# Covering a greasy strand surface on a YjbQ family protein with two helices

The surface covered here is a mostly hydrophobic patch of β-strands, edged by loops that bring in a few charged residues. It belongs to a YjbQ family protein from a Thermoprotei archaeon, and the binder is an 84-residue minibinder. Every structure and every outcome below is computed; nothing has been measured at the bench.

Target sequence: MLDVRVVEESFSSHKRIEILDFTSKLEEVVRKYGLKEGIVMVFLPHATAAVTANENEPGLIGDIKDVLTKIAPPDGSFRHNLIDDNAHAHILSAIMKAFYIFPVKEGRVIRGTWQNLFIVELDGPRHYRKIVYVLLGKFRKT

Starting binder sequence: GNDDDDDSGLSNEEQMRLAAERAKEFEEFLSEMEEKAGGDEEAKMKLRIARGIFEAAQAMLAQGIISPKMFREILEALKNMLQQ

Predicted structure:
Amino acid sequence: MLDVRVVEESFSSHKRIEILDFTSKLEEVVRKYGLKEGIVMVFLPHATAAVTANENEPGLIGDIKDVLTKIAPPDGSFRHNLIDDNAHAHILSAIMKAFYIFPVKEGRVIRGTWQNLFIVELDGPRHYRKIVYVLLGKFRKT
Amino acid sequence: GNDDDDDSGLSNEEQMRLAAERAKEFEEFLSEMEEKAGGDEEAKMKLRIARGIFEAAQAMLAQGIISPKMFREILEALKNMLQQ
Repeated sequence: MLDVRVVEESFSSHKRIEILDFTSKLEEVVRKYGLKEGIVMVFLPHATAAVTANENEPGLIGDIKDVLTKIAPPDGSFRHNLIDDNAHAHILSAIMKAFYIFPVKEGRVIRGTWQNLFIVELDGPRHYRKIVYVLLGKFRKT
Repeated sequence: GNDDDDDSGLSNEEQMRLAAERAKEFEEFLSEMEEKAGGDEEAKMKLRIARGIFEAAQAMLAQGIISPKMFREILEALKNMLQQ
């Protein structure tokens, strides 16, 4: 019988656009709550942040940021910027999505060697942004 | 030997057809719940979570990462979560 556990935590960001590697934290959450087999979702309940997964290589991270700011420049002439200053963050969050999901087997997150989990801050700096881990599956018995 | 630990002895092909039927039923259930959510922010968050997991589970099933039985059990767990 599968169960669902929802774990709420927070993170902070220090730049307007920032990529944070949360791979080790994700693995810690899976271990701490004892998910043995199923899935884990990383979910940001925010319209101005996103989640993705790729290689933690500084050149690539720089390239990702450069491409994101070309697609939706932070100082672009967007209609939303008539009432706010963050249209780029909303657009990029909608394109990238605010969640990512991994399978879990034998108590471990199943991912490629170069597939790190990234939190993408698009409208920072932010203090105590909510991050939600949804664990669904078979858990260790206590 | 005789391995009966896949869904009630159904063939893999039959199990995949059953999974597709359950996916269609769950999509209808989700769509109905999403229409009824209104301004309830907690319900809306649960529905975004459920839809995300549902879509990922469909992809994982198609890629052979999870079994049809695991897929069905995920849908049941999501339904229970949404009805609490």

In the starting model, the binder's helix 2 lies along the strands. Met45, Arg48 and Ile49 sit near the target's Phe43, Ile53 reaches Ile39, Met41, Ile101 and Leu136, and Ala56 and Met60 continue toward Ile101 and Pro103. Ile65, in the loop after helix 2, touches Pro103. Helix 3 adds Met70 and Glu73 near the target's Leu2, then Ile74, Ala77 and Leu78 around Leu136. Each round is compared with the reference, meaning the best design so far.

## Helix 2, helix 3 and the loop between them

Round 1 combines Arg48 to Ala with Ile53 to Tyr, both on helix 2, and is strongly disfavored by the calculation. In the reference, Arg48 lies against the target's Phe43, while Ile53 fills the greasy center of the site. The new model is too uncertain for its contacts to be read. A likely reason is that tyrosine is too large and too polar for isoleucine's place, though the pair cannot be separated.

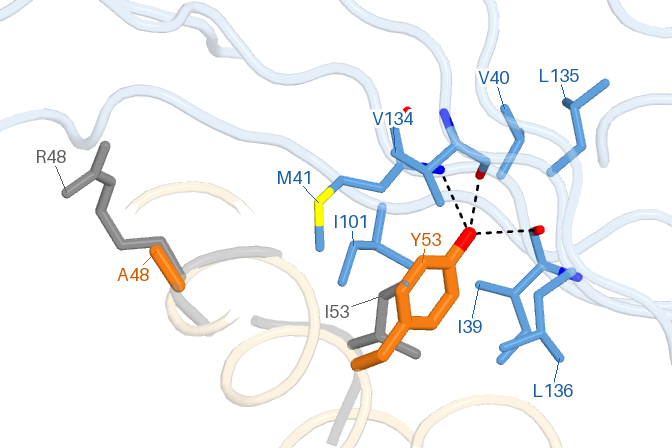
Close-up of Arg48 to Ala and Ile53 to Tyr, with the old side chains in gray, the new ones in orange and target residues including Ile39, Met41, Ile101 and Leu136 in blue. The close-ups each come from a single predicted structure, whose polar contacts are dashed; the text counts only contacts that most of the models share.

Round 2 brings Glu73 to Val and Ala77 to Val together on helix 3. The modelled interaction gets much weaker. Before the change, Glu73 touches the target's Leu2 and the small Ala77 sits against Leu136; afterward, no reliable arrangement emerges. Valine's extra bulk at 77 may crowd a close contact, but this round does not show which substitution does the harm.

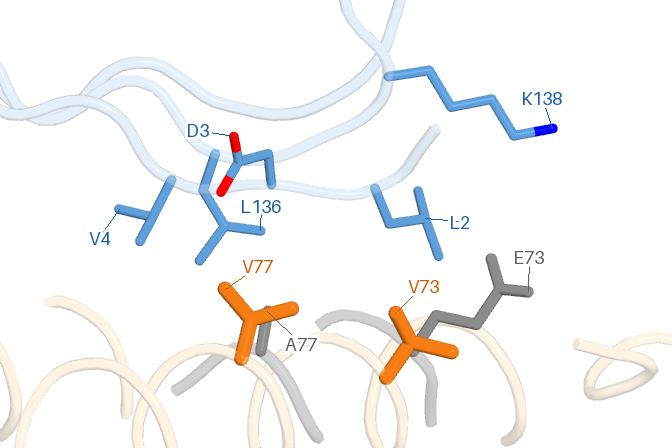
Close-up of Glu73 to Val and Ala77 to Val, with target residues Leu2, Val4, Leu136 and Lys138 among those drawn.

Round 3 is a single substitution, Asp5 to Val, in the loop near the binder's N-terminus, and the calculation sees essentially no difference. Neither side chain keeps a steady contact with the target, so a change from charged to greasy probably has little to act on here. The reference stays as it was.

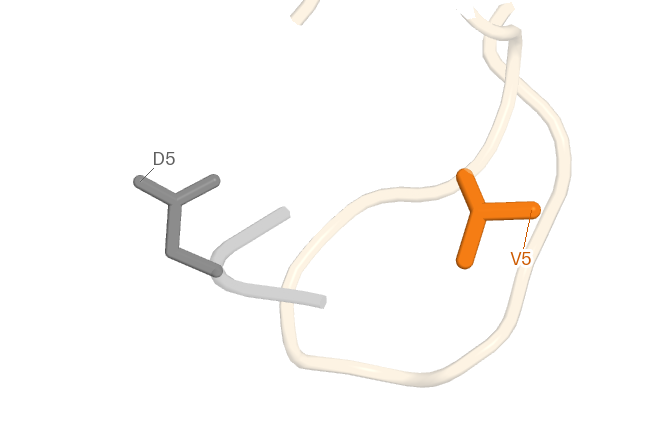
Close-up of Asp5 to Val, the old binder laid onto the new pose, with no target residue close enough to be drawn.

Round 4 joins Ile65 to Gln in the loop with Leu78 to Tyr on helix 3, and it is heavily disfavored by the calculation. Ile65 starts out against the target's Pro103, with its backbone hydrogen-bonded to Lys105, and Leu78 covers Leu136. The variant's own contacts cannot be trusted. Both substitutions put polar groups where greasy side chains had been, which plausibly hurts, but their shares remain unknown.

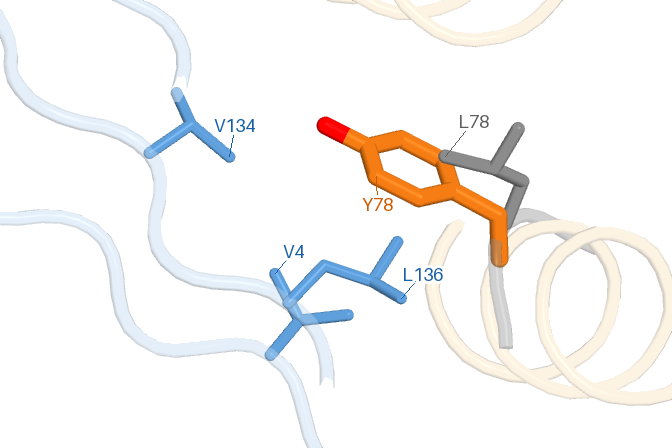
Close-up of Leu78 to Tyr, the variant laid onto the earlier design's pose, with target residues Val4, Val134 and Leu136.

## The start of helix 3 and its neighbors

Round 5 changes Met70 to Phe at the start of helix 3, and the modelled interaction gets stronger. Methionine touches the target's Leu2 and Glu37; phenylalanine keeps both and adds Gly38, while the binder's Ala77 also comes to touch Leu2. The broad aromatic ring probably covers this loop edge more fully. Phe70 is carried forward in the new reference.

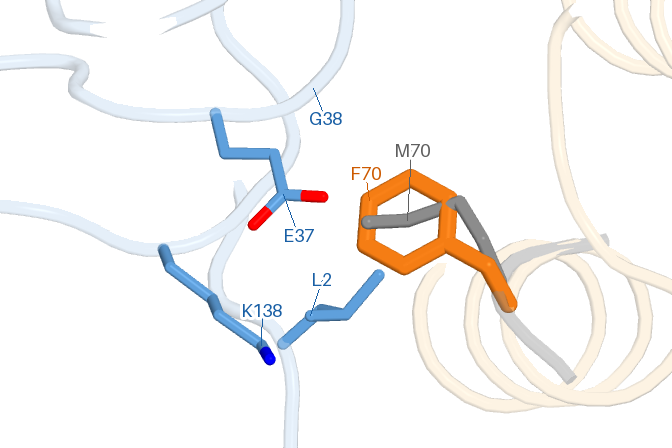
Close-up of Met70 to Phe, with target residues Leu2, Glu37, Gly38 and Lys138.

Round 6 turns Ile74 to Asp, one helical turn further along, and the calculation disfavors it by a wide margin. Ile74 sits against the target's Leu136, and with aspartate the model gives no dependable pose. Because this substitution stands alone, the loss can be assigned to it. The likely cause is a negative charge placed against a greasy residue.

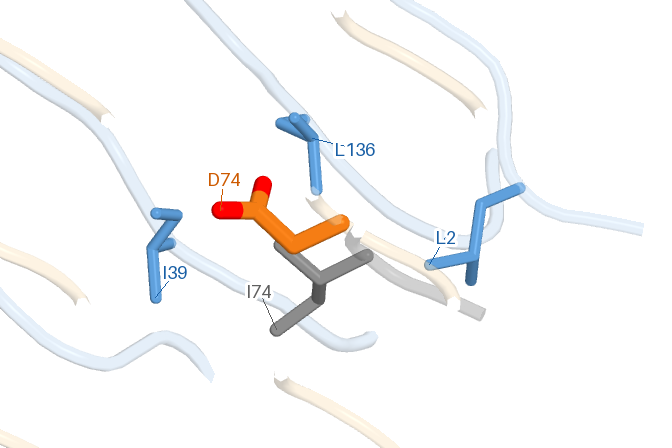
Close-up of Ile74 to Asp, with target residues Leu2, Ile39 and Leu136.

Round 7 carries three substitutions, Ile65 to Leu, Phe70 to Leu and Glu73 to Asp, and the modelled interaction gets far weaker. In the reference these positions touch Pro103, the Leu2–Glu37–Gly38 edge and Leu2 respectively. The new placement is too unsure to compare. Losing the aromatic ring at 70 is one candidate cause, but three changes at once leave the question open.

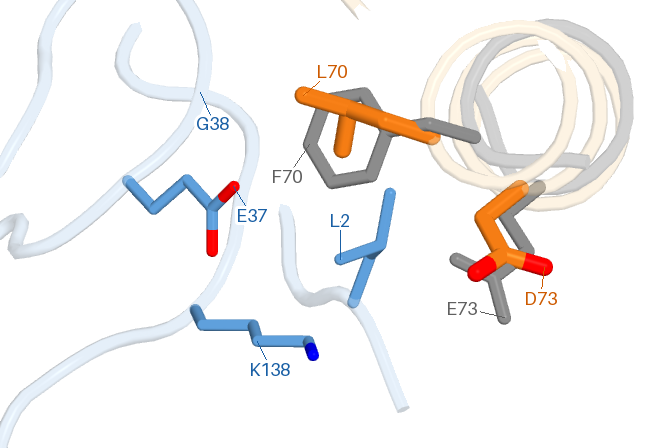
Close-up of Phe70 to Leu and Glu73 to Asp, with target residues Leu2, Glu37, Gly38 and Lys138.

Round 8 tests Arg48 to Phe by itself on helix 2, with a result level with the reference. Arginine lies against the target's Phe43; phenylalanine keeps that contact and adds Phe99. An aromatic side chain evidently fits among these rings, yet the added contact brings no clear predicted gain. The substitution is not carried forward.

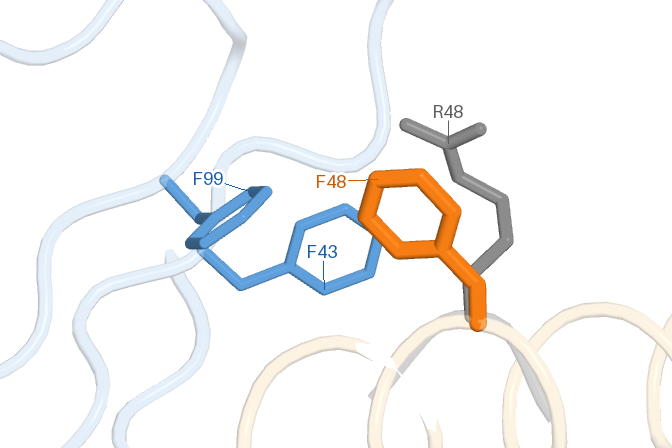
Close-up of Arg48 to Phe, with target residues Phe43 and Phe99.

## The center of helix 2 and position 70

Round 9 pairs Ile49 to Tyr with Phe70 to Val, and is strongly disfavored by the calculation. Tyr49 actually touches more of the target than Ile49 did, adding Val6 and Val132 to Met41, Phe43 and Val134. Elsewhere contacts vanish: Ile53 leaves Leu136, Met60 and Ile65 leave Pro103, and Val70 only grazes Leu2. Valine is probably too small for position 70, but the blame cannot be divided.

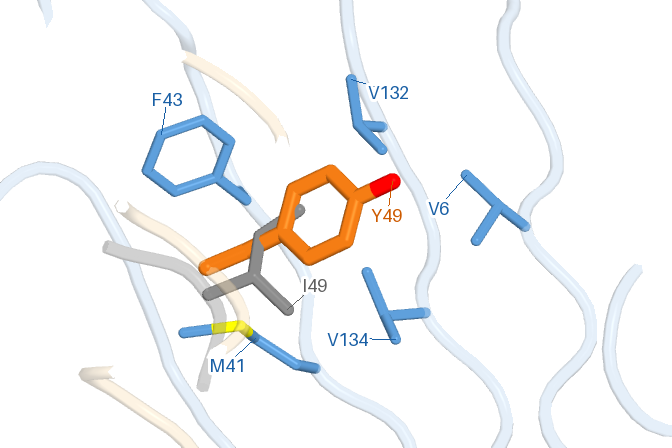
Close-up of Ile49 to Tyr, with target residues Val6, Met41, Phe43, Val132 and Val134.

Round 10 groups Lys69 to Glu, Phe70 to Met and Met81 to Leu, all on helix 3, and the modelled interaction is much weaker. Residue 69 has no steady contact either way. Met70 loses the target's Gly38, while Leu81 improves a marginal touch on Val4. Giving up the aromatic ring at 70 fits the direction of the result, but the contacts do not explain its size.

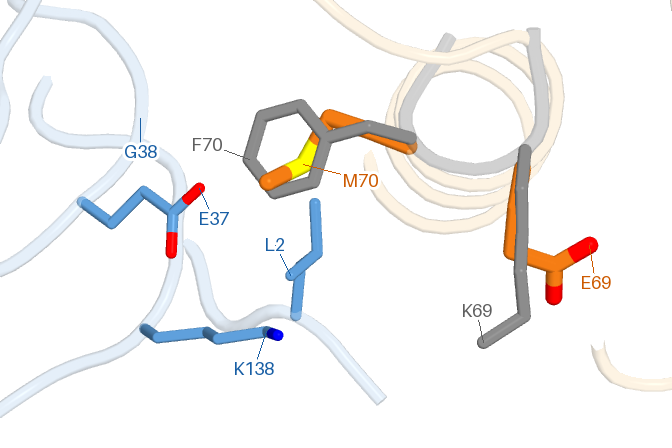
Close-up of Lys69 to Glu and Phe70 to Met, with target residues Leu2, Glu37, Gly38 and Lys138.

Round 11 replaces Ile53 with His, alone, at the center of helix 2, and the calculation comes out heavily against it. The histidine still touches the target's Ile39, Met41 and Leu136, adds Val134, and its side chain hydrogen-bonds to that residue's backbone. Ala77, meanwhile, loses Leu136. A polar ring probably costs more in this greasy setting than the hydrogen bond returns.

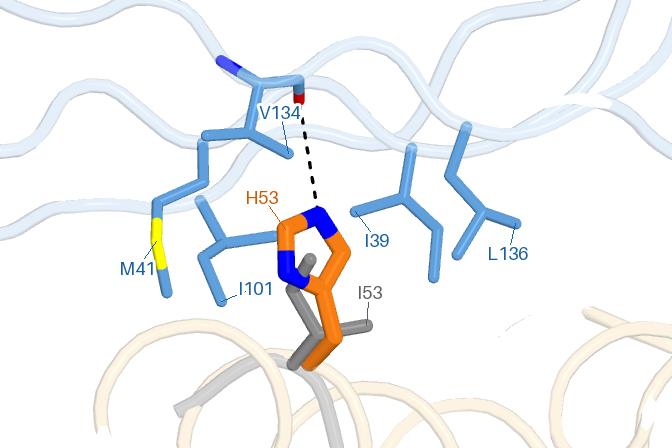
Close-up of Ile53 to His, with target residues Ile39, Met41, Ile101, Val134 and Leu136.

Round 12 is Phe70 to Leu with nothing else changed, and the modelled interaction gets far weaker. Phenylalanine covers the target's Leu2, Glu37 and Gly38; leucine keeps only a marginal touch on Leu2. Leucine is greasy too, so the smaller size and missing ring are the likely problem. This substitution alone is enough to produce a large predicted loss.

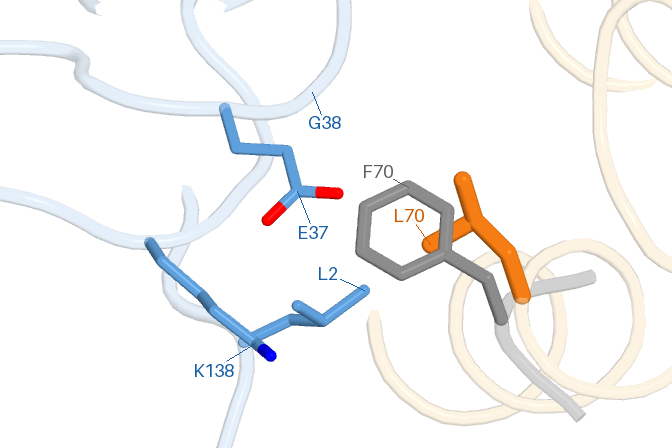
Close-up of Phe70 to Leu, with target residues Leu2, Glu37, Gly38 and Lys138.

## The outer contacts of both helices

Round 13 combines Arg48 to Phe on helix 2 with Met81 to Phe near the end of helix 3, and is favored by the calculation. Phe48 again touches the target's Phe43 and Phe99. At 81, a marginal touch on Val4 becomes solid contact with Val4 and Val6. Since Arg48 to Phe alone made no clear difference, the larger ring at 81 probably matters, alone or with its partner. Both are carried forward.

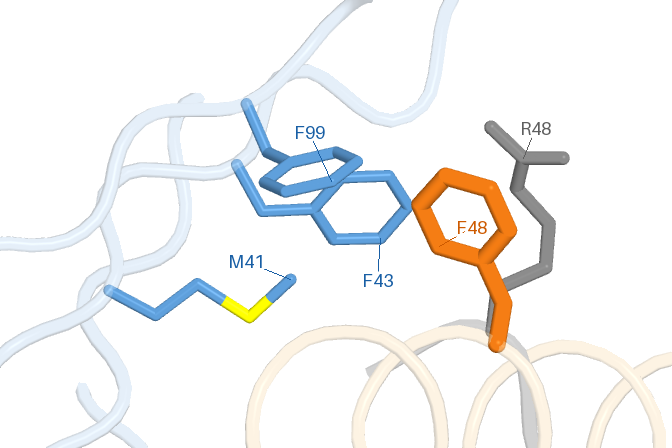
Close-up of Arg48 to Phe, with target residues Met41, Phe43 and Phe99.

Round 14 makes three substitutions, Gly52 to Asn and Met60 to Phe on helix 2 and Ile74 to Thr on helix 3, and the modelled interaction gets stronger. Asn52 firms up a marginal contact with the target's Phe99. Phe60 keeps Ile39 and Pro103 and adds Ile101 and Phe102, while Thr74 holds on to Leu136. Ile53 loses Leu136. The bigger aromatic side chain at 60 is a plausible contributor, but no single change can be credited. All three join the reference.

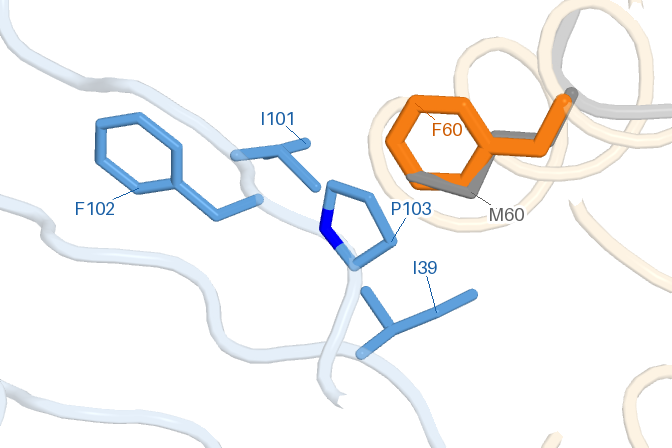
Close-up of Met60 to Phe, with target residues Ile39, Ile101, Phe102 and Pro103.

Round 15 swaps Glu73 to Gln on helix 3, and the prediction hardly moves. Both side chains touch the target's Leu2. They are similar in size, so the negative charge itself seems to matter little here. The reference keeps Glu73.

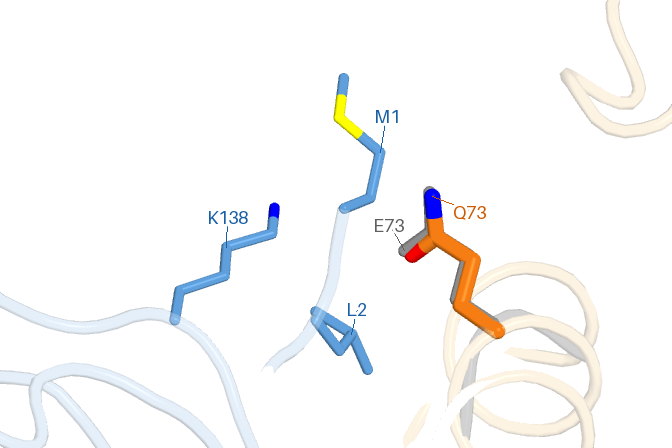
Close-up of Glu73 to Gln, with target residues Met1, Leu2 and Lys138.

Round 16 combines Phe48 to Val, Phe60 to Tyr and Leu78 to Arg, and is strongly disfavored by the calculation. In the reference, Phe48 covers the target's Met41, Phe43 and Phe99, Phe60 spans Ile39 through Pro103, and Leu78 meets Leu136. No trustworthy pose replaces these. Each change gives up greasy size or adds polarity, a reasonable but unseparated explanation.

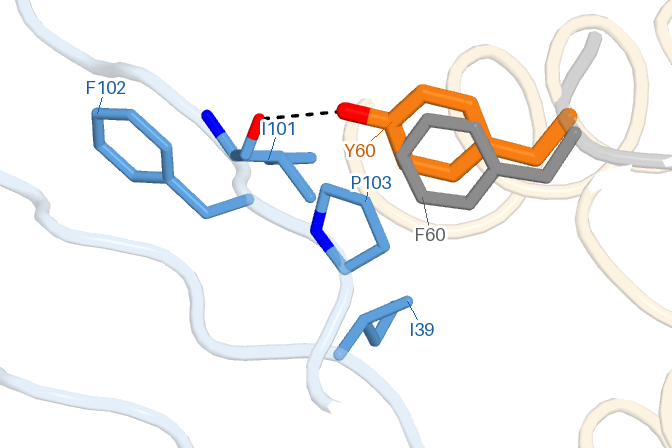
Close-up of Phe60 to Tyr, with target residues Ile39, Ile101, Phe102 and Pro103.

## The complete interface

The best design overall is the one from round 14. It differs from the start by Arg48 to Phe, Gly52 to Asn, Met60 to Phe, Met70 to Phe, Ile74 to Thr and Met81 to Phe, and the calculation favors it over the start by a large margin.

Final binder sequence: GNDDDDDSGLSNEEQMRLAAERAKEFEEFLSEMEEKAGGDEEAKMKLFIARNIFEAAQAFLAQGIISPKFFRETLEALKNFLQQ

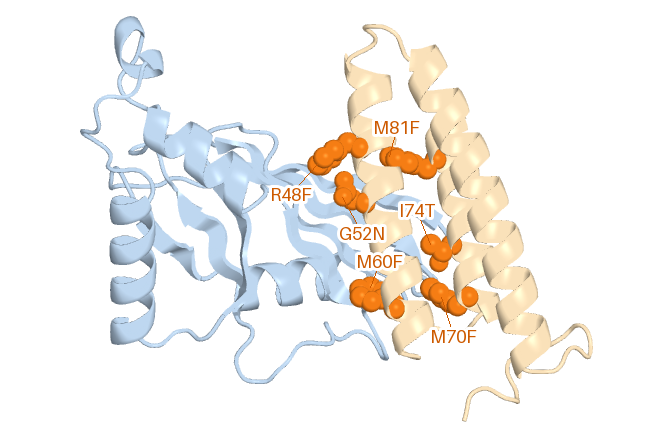
The whole final complex, with the target in pale blue, the binder in pale orange and the side chains that differ from the start as orange spheres.

## What this surface wants from a binder

The predictions favor a greasy face on both helices, with large aromatic side chains toward its edges. Position 70 is the clearest case: phenylalanine beats methionine, and leucine alone is far worse, so a broad ring against Leu2, Glu37 and Gly38 looks valuable. Phenylalanine at 81, against Val4 and Val6, and at 60, against Ile39 through Pro103, also appears in favored designs, though neither was tested alone. At 48, phenylalanine is compatible, but by itself no better than arginine.

The center is less forgiving. Isoleucine at 53 suits the greasy strands; histidine alone fares far worse, and tyrosine does too in a paired round. At 74, aspartate is strongly disfavored, while threonine is accepted within a favored group. Keeping Ile49, Ile65, Ala77 and Leu78 is the cautious choice, since their replacements appeared only in disfavored combinations.

Position 73 tolerates the loss of its charge, and position 5 has little influence. What the predictions advise against is charge facing Leu136, polar rings at the center, and small side chains at 70. More contacts are not a goal in themselves: the tyrosine at 49 and the histidine at 53 both gained some, in designs that ranked far below their reference.